Mutating a minibinder against bacterial maleamate amidohydrolase

The starting design was an 80-residue helical minibinder that laid its first and fourth helices against the target, a bacterial maleamate amidohydrolase.

Target sequence: MTKQALIVIDIQNDYFAGGKYPLYQPETTTAKTLEAMAIANTKNIPIIHIQHLVSPELGEGLFFYDESEGAEIQKDIMAAAPTSPVVVKRHADCFEKTNLEELLQGMGVEEILLTGMMTHNCVTHTALSPAAEKYTPKVIEECCCTVDPVAHALALDSMQVRGIAMVSIENAFS

Starting binder: REFFFDFYDFMQYVLGYDIGYGSDEYEQLKFLVENFLEALQEGVSEESLEELKEFIRENYPPERAERIIKYVEEFAELMQ

Computed backbone of the complex, before any changes:
Amino acid sequence: MTKQALIVIDIQNDYFAGGKYPLYQPETTTAKTLEAMAIANTKNIPIIHIQHLVSPELGEGLFFYDESEGAEIQKDIMAAAPTSPVVVKRHADCFEKTNLEELLQGMGVEEILLTGMMTHNCVTHTALSPAAEKYTPKVIEECCCTVDPVAHALALDSMQVRGIAMVSIENAFS
Amino acid sequence: REFFFDFYDFMQYVLGYDIGYGSDEYEQLKFLVENFLEALQEGVSEESLEELKEFIRENYPPERAERIIKYVEEFAELMQ
Repeated sequence: MTKQALIVIDIQNDYFAGGKYPLYQPETTTAKTLEAMAIANTKNIPIIHIQHLVSPELGEGLFFYDESEGAEIQKDIMAAAPTSPVVVKRHADCFEKTNLEELLQGMGVEEILLTGMMTHNCVTHTALSPAAEKYTPKVIEECCCTVDPVAHALALDSMQVRGIAMVSIENAFS
Repeated sequence: REFFFDFYDFMQYVLGYDIGYGSDEYEQLKFLVENFLEALQEGVSEESLEELKEFIRENYPPERAERIIKYVEEFAELMQ
């Protein structure tokens, strides 16, 4: 039986209405991700939250600033897995300069299921990371979104061409 | 601006990589995207947008080219 982990990437308040970088229908993606998290919880599949932070020293006009409400993980997502680890990152790739690899190895994870935001950015950079190769990354396409549905579809196509499997919530969990 | 950096990264990392990192076509895409973004910041991007769209039509399969062009046009509208 393949040991999976569900990775919930950057579902943070700045991506929602009133935030600094609102996406296309982020509430729909959140609802689908909560569905996937409920299945993971039922199956005792570990869930890992990823939180992207940006230093104010990098300038104005960015988002996810340290200690801001915009950088907080969306409340329903956090409440669905309140004791799960939170991996903080400052780069698009969730593995870069983080403890994600250490956590996955410590849990004995063999396969990672990627969800969250943005489909073409942090989800893509993580899926294609050399560090991700040994975990056979799969993207749950219903649980991702970005600035618009066209960019989302293009990002999925690009990851598929590069050998990353796209799965549904129904088919994601072993 | 973060929107410009995100658009540039998407065009280069995701879409540019599909046509071959380091190829002449990849370098031309990079140039056209940079030129388009510069013109967009100056508020006069119509010509550079058409050049970028023409390149996309020539270098990607028709259905994919149409999707990429739609994304580029939506970005241009957003940044107006």

Binder helix 1 ran from target Tyr21 past His120 and His125 to Arg162. Helix 4 covered target Val150, Ala151 and Leu154 and offered two arginines to Asp157. All structures and binding effects here are model predictions, and experiments might show otherwise. Each step was compared with the parent sequence, meaning the best design up to that point.

The first step combined D9Q and R67Y. Binder Asp9 had grazed target Asn121, while Arg67 formed a salt bridge with target Asp157. The predicted change in binding was a large decrease, and no reliable pose emerged. Losing the charge pair may have mattered, though neither mutation was tested alone.

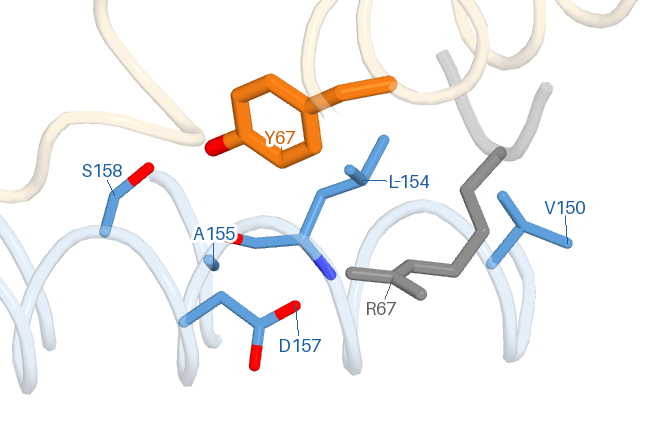
R67Y overlaid on the parent pose near target Leu154 and Asp157, with the old side chain gray, the new one orange and target residues blue. Only one of the repeated predictions is pictured each time, with dashes for its possible hydrogen bonds; the description keeps to bonds found in a majority of the models.

Next came F3I and Y17E in helix 1. Binder Phe3 had no lasting contact, and Tyr17 rested on target Arg162. The pair was predicted to weaken binding greatly, leaving the pose uncertain. Glutamate might seem a natural partner for arginine, but any attraction apparently failed to offset the loss of two aromatic rings.

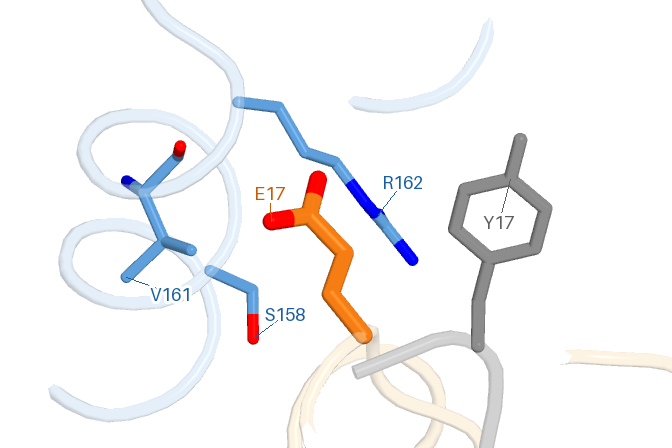
Y17E overlaid on the parent pose beside target Ser158, Val161 and Arg162.

R64Y and E74L changed helix 4, where Arg64 paired with target Asp157 and Glu74 brushed target Val150. Under these mutations, computed affinity dropped sharply, with no dependable placement. Tyrosine cannot supply a positive charge to the aspartate, which was one plausible cause.

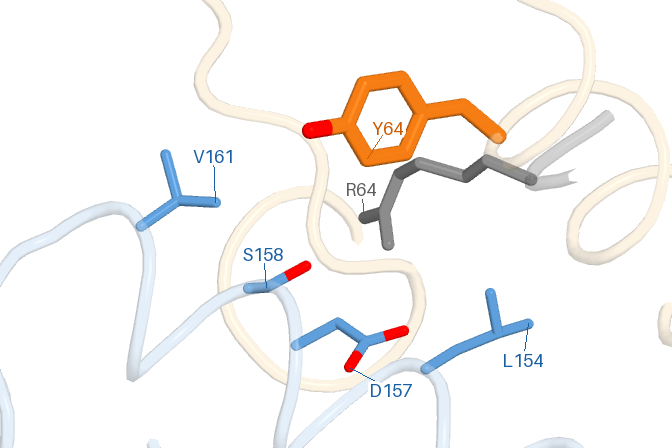
R64Y overlaid on the parent pose near target Asp157 and Ser158.

The fourth step made E2Y, F3E and D6Q. Binder Glu2 lay against target Tyr21, Phe3 had no regular partner, and Asp6 hydrogen bonded to target Tyr21 and His120. The model suggested that the trio left affinity lower than before, and it could not settle on a pose. Disturbing the Asp6 hydrogen bonds was a possible reason.

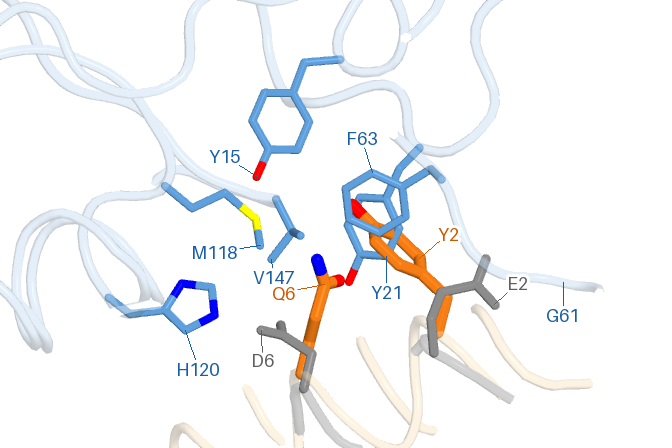
D6Q and E2Y overlaid on the parent pose near target Tyr21, Phe63 and His120.

F75Y added a hydroxyl to a helix 4 residue with no steady target contact. Introduced into the parent sequence, it produced a loss in predicted binding and an uncertain pose. The contacts did not explain this, although the hydroxyl might have disturbed the binder's own packing.

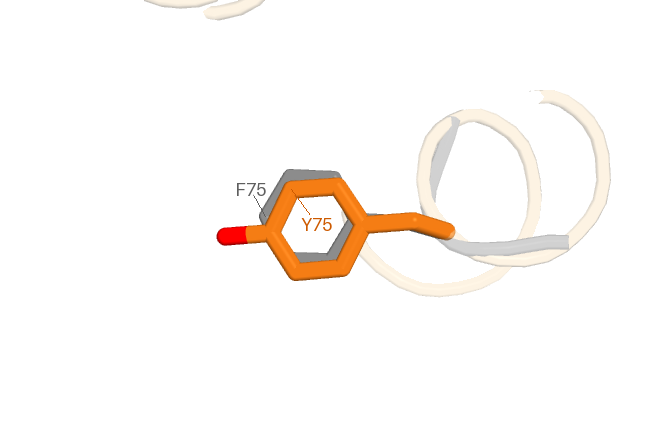
F75Y overlaid on the parent pose, with no target residue close enough to draw.

E2M and Y71T followed, replacing the glutamate against target Tyr21 and the tyrosine covering target Val150, Ala151 and Leu154. The computed result was a large decrease in binding, without a trustworthy pose. Threonine was probably too short to cover that hydrophobic patch, though the methionine may have contributed.

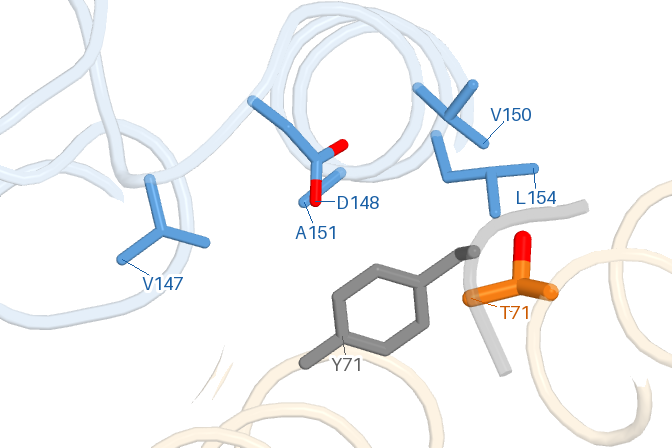
Y71T beside target Val150, Ala151 and Leu154.

R64D, on its own, reversed the charge of a binder residue salt-bridged to target Asp157. It was predicted to weaken binding severely, and no clear pose remained. Two carboxylates would have replaced an attractive pair, so repulsion was a likely explanation.

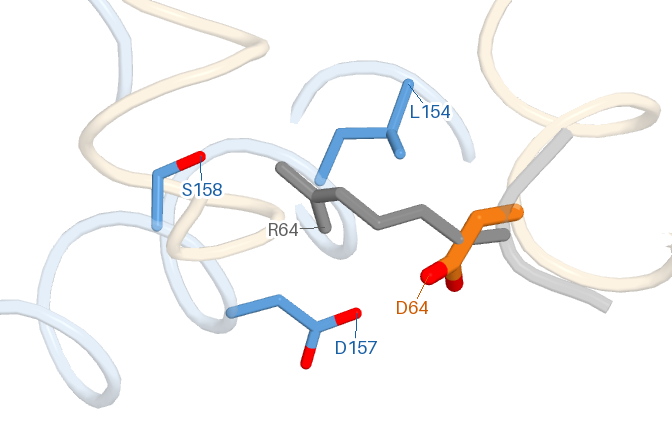
R64D overlaid on the parent pose near target Leu154, Asp157 and Ser158.

The eighth step brought together E2Y, Y13F and E25K. Binder Glu2 touched target Tyr21, Tyr13 packed against target Thr124 and His125, and Glu25 in helix 2 had no steady contact. With these mutations, modelled affinity moved upward, and the variant became the parent sequence.

The pose shifted. Binder Tyr2 nestled against target Tyr21, Phe63 and Met118 and hydrogen bonded to Asn121. Phe13 kept target His125, Val14 picked up target Thr124, and Lys25 still had no partner, while Asp18 lost its hydrogen bond to target Ser158. An aromatic ring plausibly suited the largely nonpolar patch around Tyr2, but E2Y was never isolated and had also been part of the unfavorable fourth step.

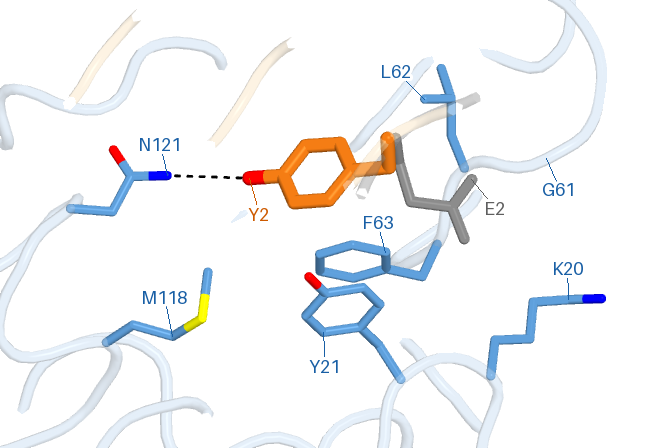
E2Y among target Tyr21, Phe63, Met118 and Asn121.

D6E, F10Y and Y17A then altered helix 1. Binder Asp6 hydrogen bonded to target His120, Phe10 sat against target His120, Leu154 and Ala155, and Tyr17 leaned on target Arg162. The model put affinity far lower than before and gave no reliable pose. A longer acid or an extra hydroxyl could have crowded the histidine, and alanine removed a ring, so the cause was ambiguous.

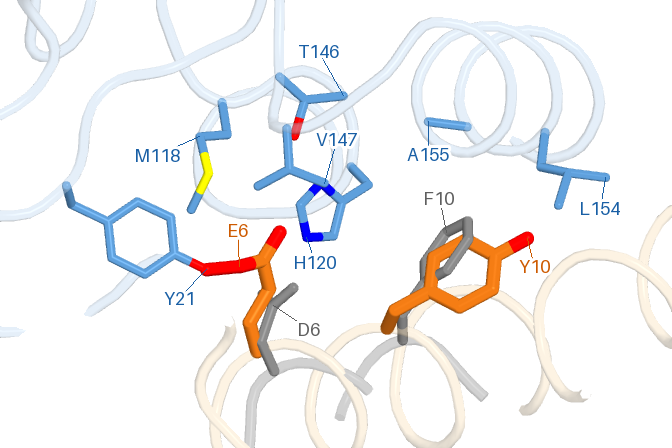
D6E and F10Y near target His120, Leu154 and Ala155.

R1D and F3R changed the binder's N-terminus. Arg1 skimmed the target loop around Glu60 and Leu62, and Phe3 by now rested on target Tyr21. Introduced into the parent sequence, they produced a gain in predicted binding, and both were kept. The pose shifted again, with Asp1 making no lasting contact and Arg3 lying against target Tyr21. Arginine can stack on an aromatic ring, and aspartate often stabilizes the start of a helix, so either might have helped.

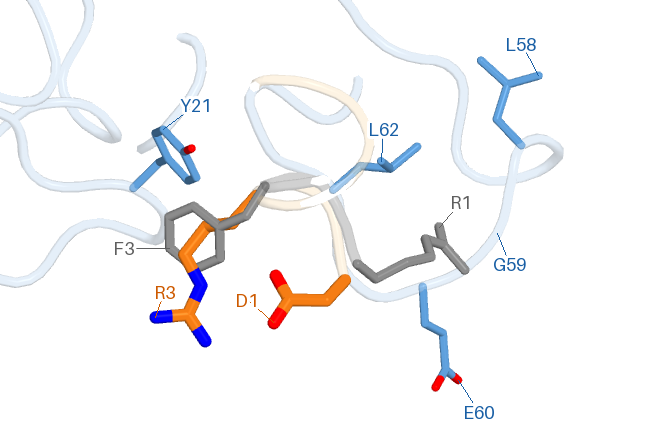
F3R and R1D near target Tyr21, Glu60 and Leu62.

The next step paired F10V with K70R. Binder Phe10 reached target His120, Ala151, Leu154 and Ala155, and Lys70 lay on target Val150. The predicted effect on binding was a decrease. Val10 touched only His120, and Arg70 had no stable contact. Binder Asp6 gained a hydrogen bond to target Tyr21, but Tyr2 lost its bond to target Asn121 and Ile68 left target Leu154. The smaller valine probably underfilled the center of the interface.

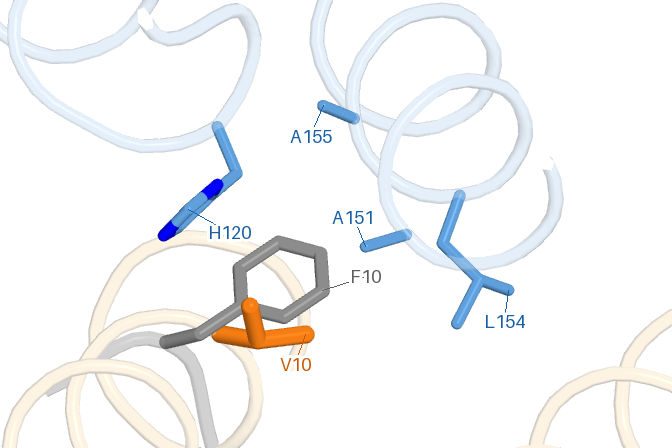
F10V beside target His120, Ala151, Leu154 and Ala155.

D6Q, D18F and R64D replaced three hydrogen-bonding residues. Asp6 bonded to target His120, Asp18 and Arg64 both bonded to target Ser158, and Asp18 also formed a salt bridge with target Arg162. The combination was predicted to weaken binding greatly, and its pose was unresolved. R64D had already been costly alone and might have been enough here.

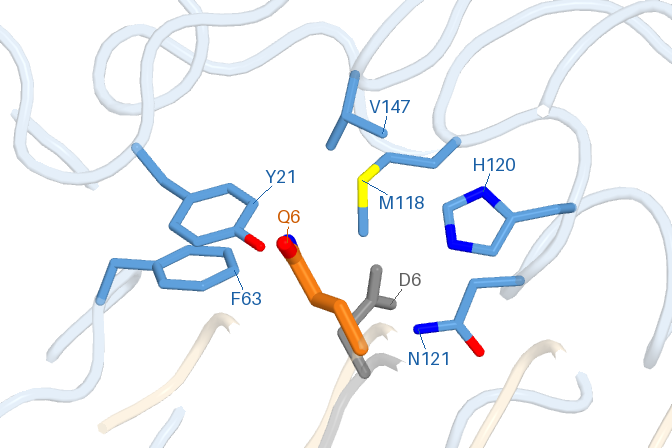
D6Q overlaid on the parent pose near target Met118, His120 and Asn121.

D18E lengthened the binder acid that engaged target Ser158 and Arg162 by one methylene. Under this mutation, computed affinity rose sharply, and it was carried forward. Glu18 only grazed target Val161 and Arg162, and binder Tyr17 stopped packing against that arginine. Meanwhile, binder Arg64 gained contact with target Val161 and Arg67 with target Asp157. Giving up the salt bridge may have let helix 4 seat better, since Glu18's own contacts did not explain the gain.

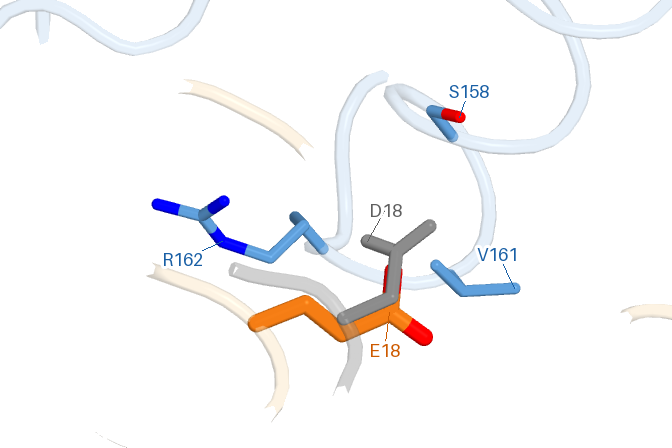
D18E beside target Ser158, Val161 and Arg162.

R3P, R64E and Y71W came next. Binder Arg3 lay on target Tyr21, Arg64 engaged target Asp157, Ser158 and Val161, and Tyr71 covered target Ala151 and Leu154. The model suggested that these left affinity much lower, with no convincing pose. An acid facing Asp157 was again suspect, though proline could have distorted the helix and tryptophan might have been too bulky.

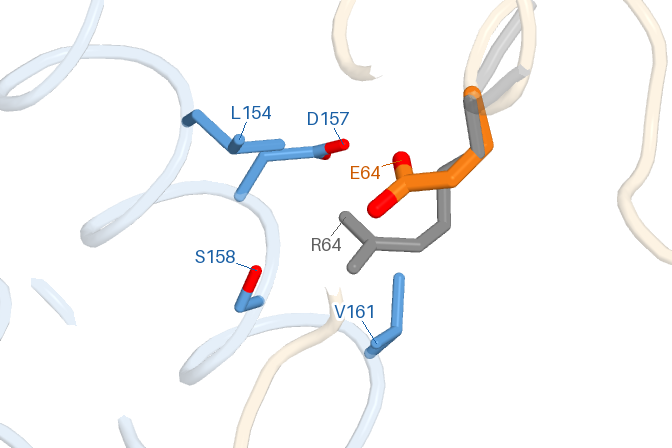
R64E overlaid on the parent pose near target Asp157, Ser158 and Val161.

Another step combined L15I, Y17L and R64E. Binder Leu15 and Tyr17 lightly touched target Ser158 and Arg162 respectively, while Arg64 held its salt bridge and hydrogen bond. In the parent sequence, they produced a large loss in predicted binding. Ile15 made no steady contact, Leu17 stayed marginal, and Glu64 merely brushed target Leu154. Binder Arg67 also left target Asp157, and new packing of Phe13 on target Thr124 and Leu128 apparently could not compensate. The result fitted a need for positive charge at position 64.

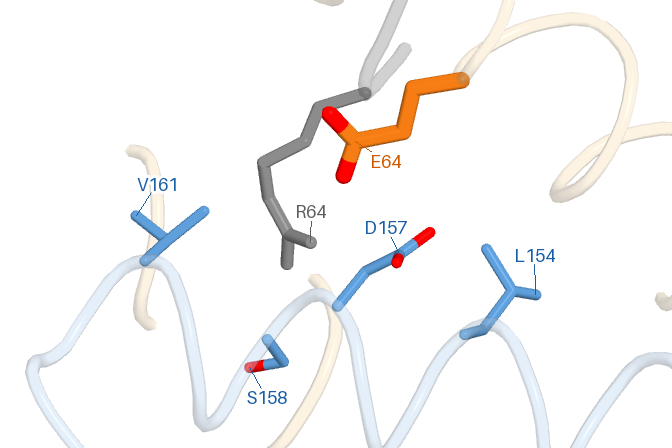
R64E near target Leu154, Asp157, Ser158 and Val161.

D6Q was then made alone, replacing the aspartate that packed against and hydrogen bonded to target His120. The computed change in binding was a large decrease. Gln6 turned to target Met118 and Asn121, hydrogen bonding to the latter. Binder Phe13 and Val14 gained contacts, but Arg64 lost its bond to target Ser158 and Arg67 lost target Asp157. Since glutamate had also appeared in a losing variant, the short reach of aspartate may have mattered along with its charge.

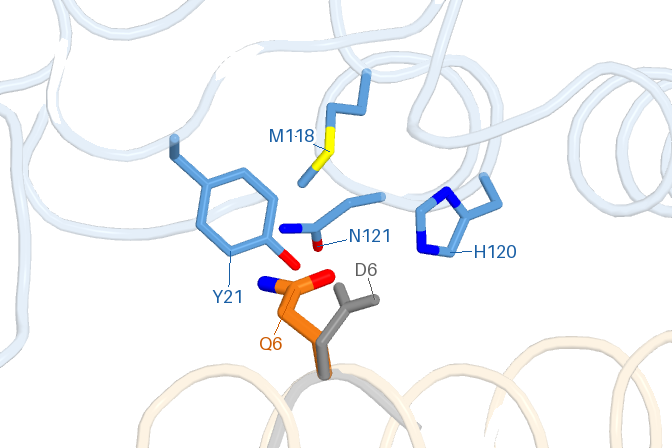
D6Q near target Met118, His120 and Asn121.

E34K in helix 2 was combined with F75Y in helix 4, where neither original residue had a steady target contact. The pair was predicted to weaken binding greatly. Neither new side chain engaged the target either, so the contacts offered no explanation. An indirect effect on the fold was possible, given that F75Y had also been unfavorable alone.

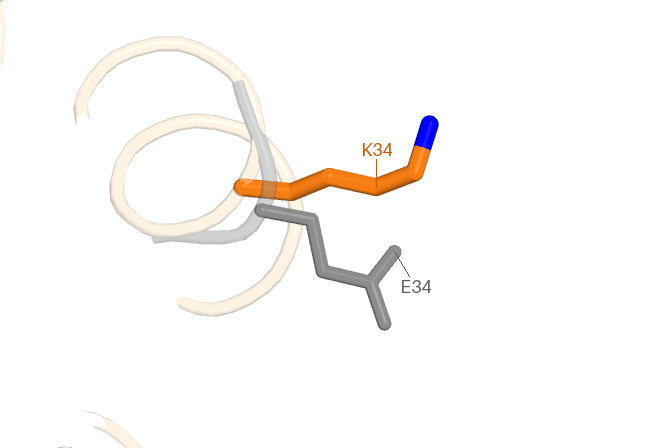
E34K, with no target residue close enough to draw.

The best design overall carried R1D, E2Y, F3R, Y13F, D18E and E25K. It had a confidently modelled interface and was predicted to bind far better than the start.

Final binder: DYRFFDFYDFMQFVLGYEIGYGSDKYEQLKFLVENFLEALQEGVSEESLEELKEFIRENYPPERAERIIKYVEEFAELMQ

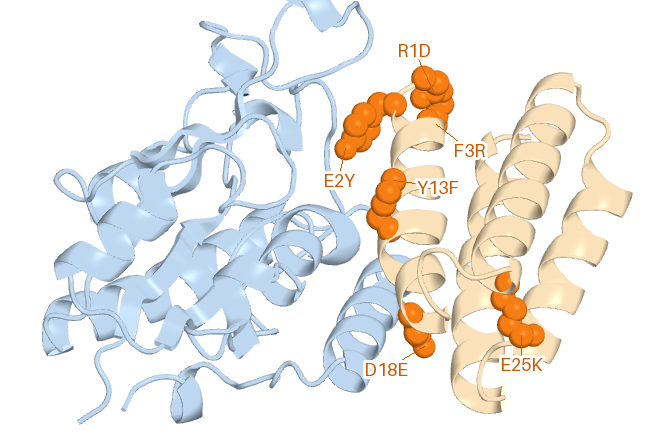
The final complex, with the target pale blue, the binder pale orange and side chains that differ from the start as orange spheres.

For this target, the predictions favored two polar anchors around a hydrophobic center. The best-supported anchors were binder Asp6 on target His120 and binder Arg64 on target Asp157 and Ser158, with Arg67 alongside. Between them, Phe10 covered target His120, Leu154 and Ala155, while Ile68 and Tyr71 packed on target Leu154. At the edges, the favored design placed Tyr2 and Arg3 against target Tyr21, Asp9 on target His125, and Val14 on target Thr124. Glutamate was preferred to aspartate at position 18, even without a salt bridge.

The predictions argued against an acid at position 64, a longer side chain at 6, and tyrosine at 75. With less certainty, because those mutations came in groups, they also disfavored shrinking or enlarging the aromatic residues at 10 and 71.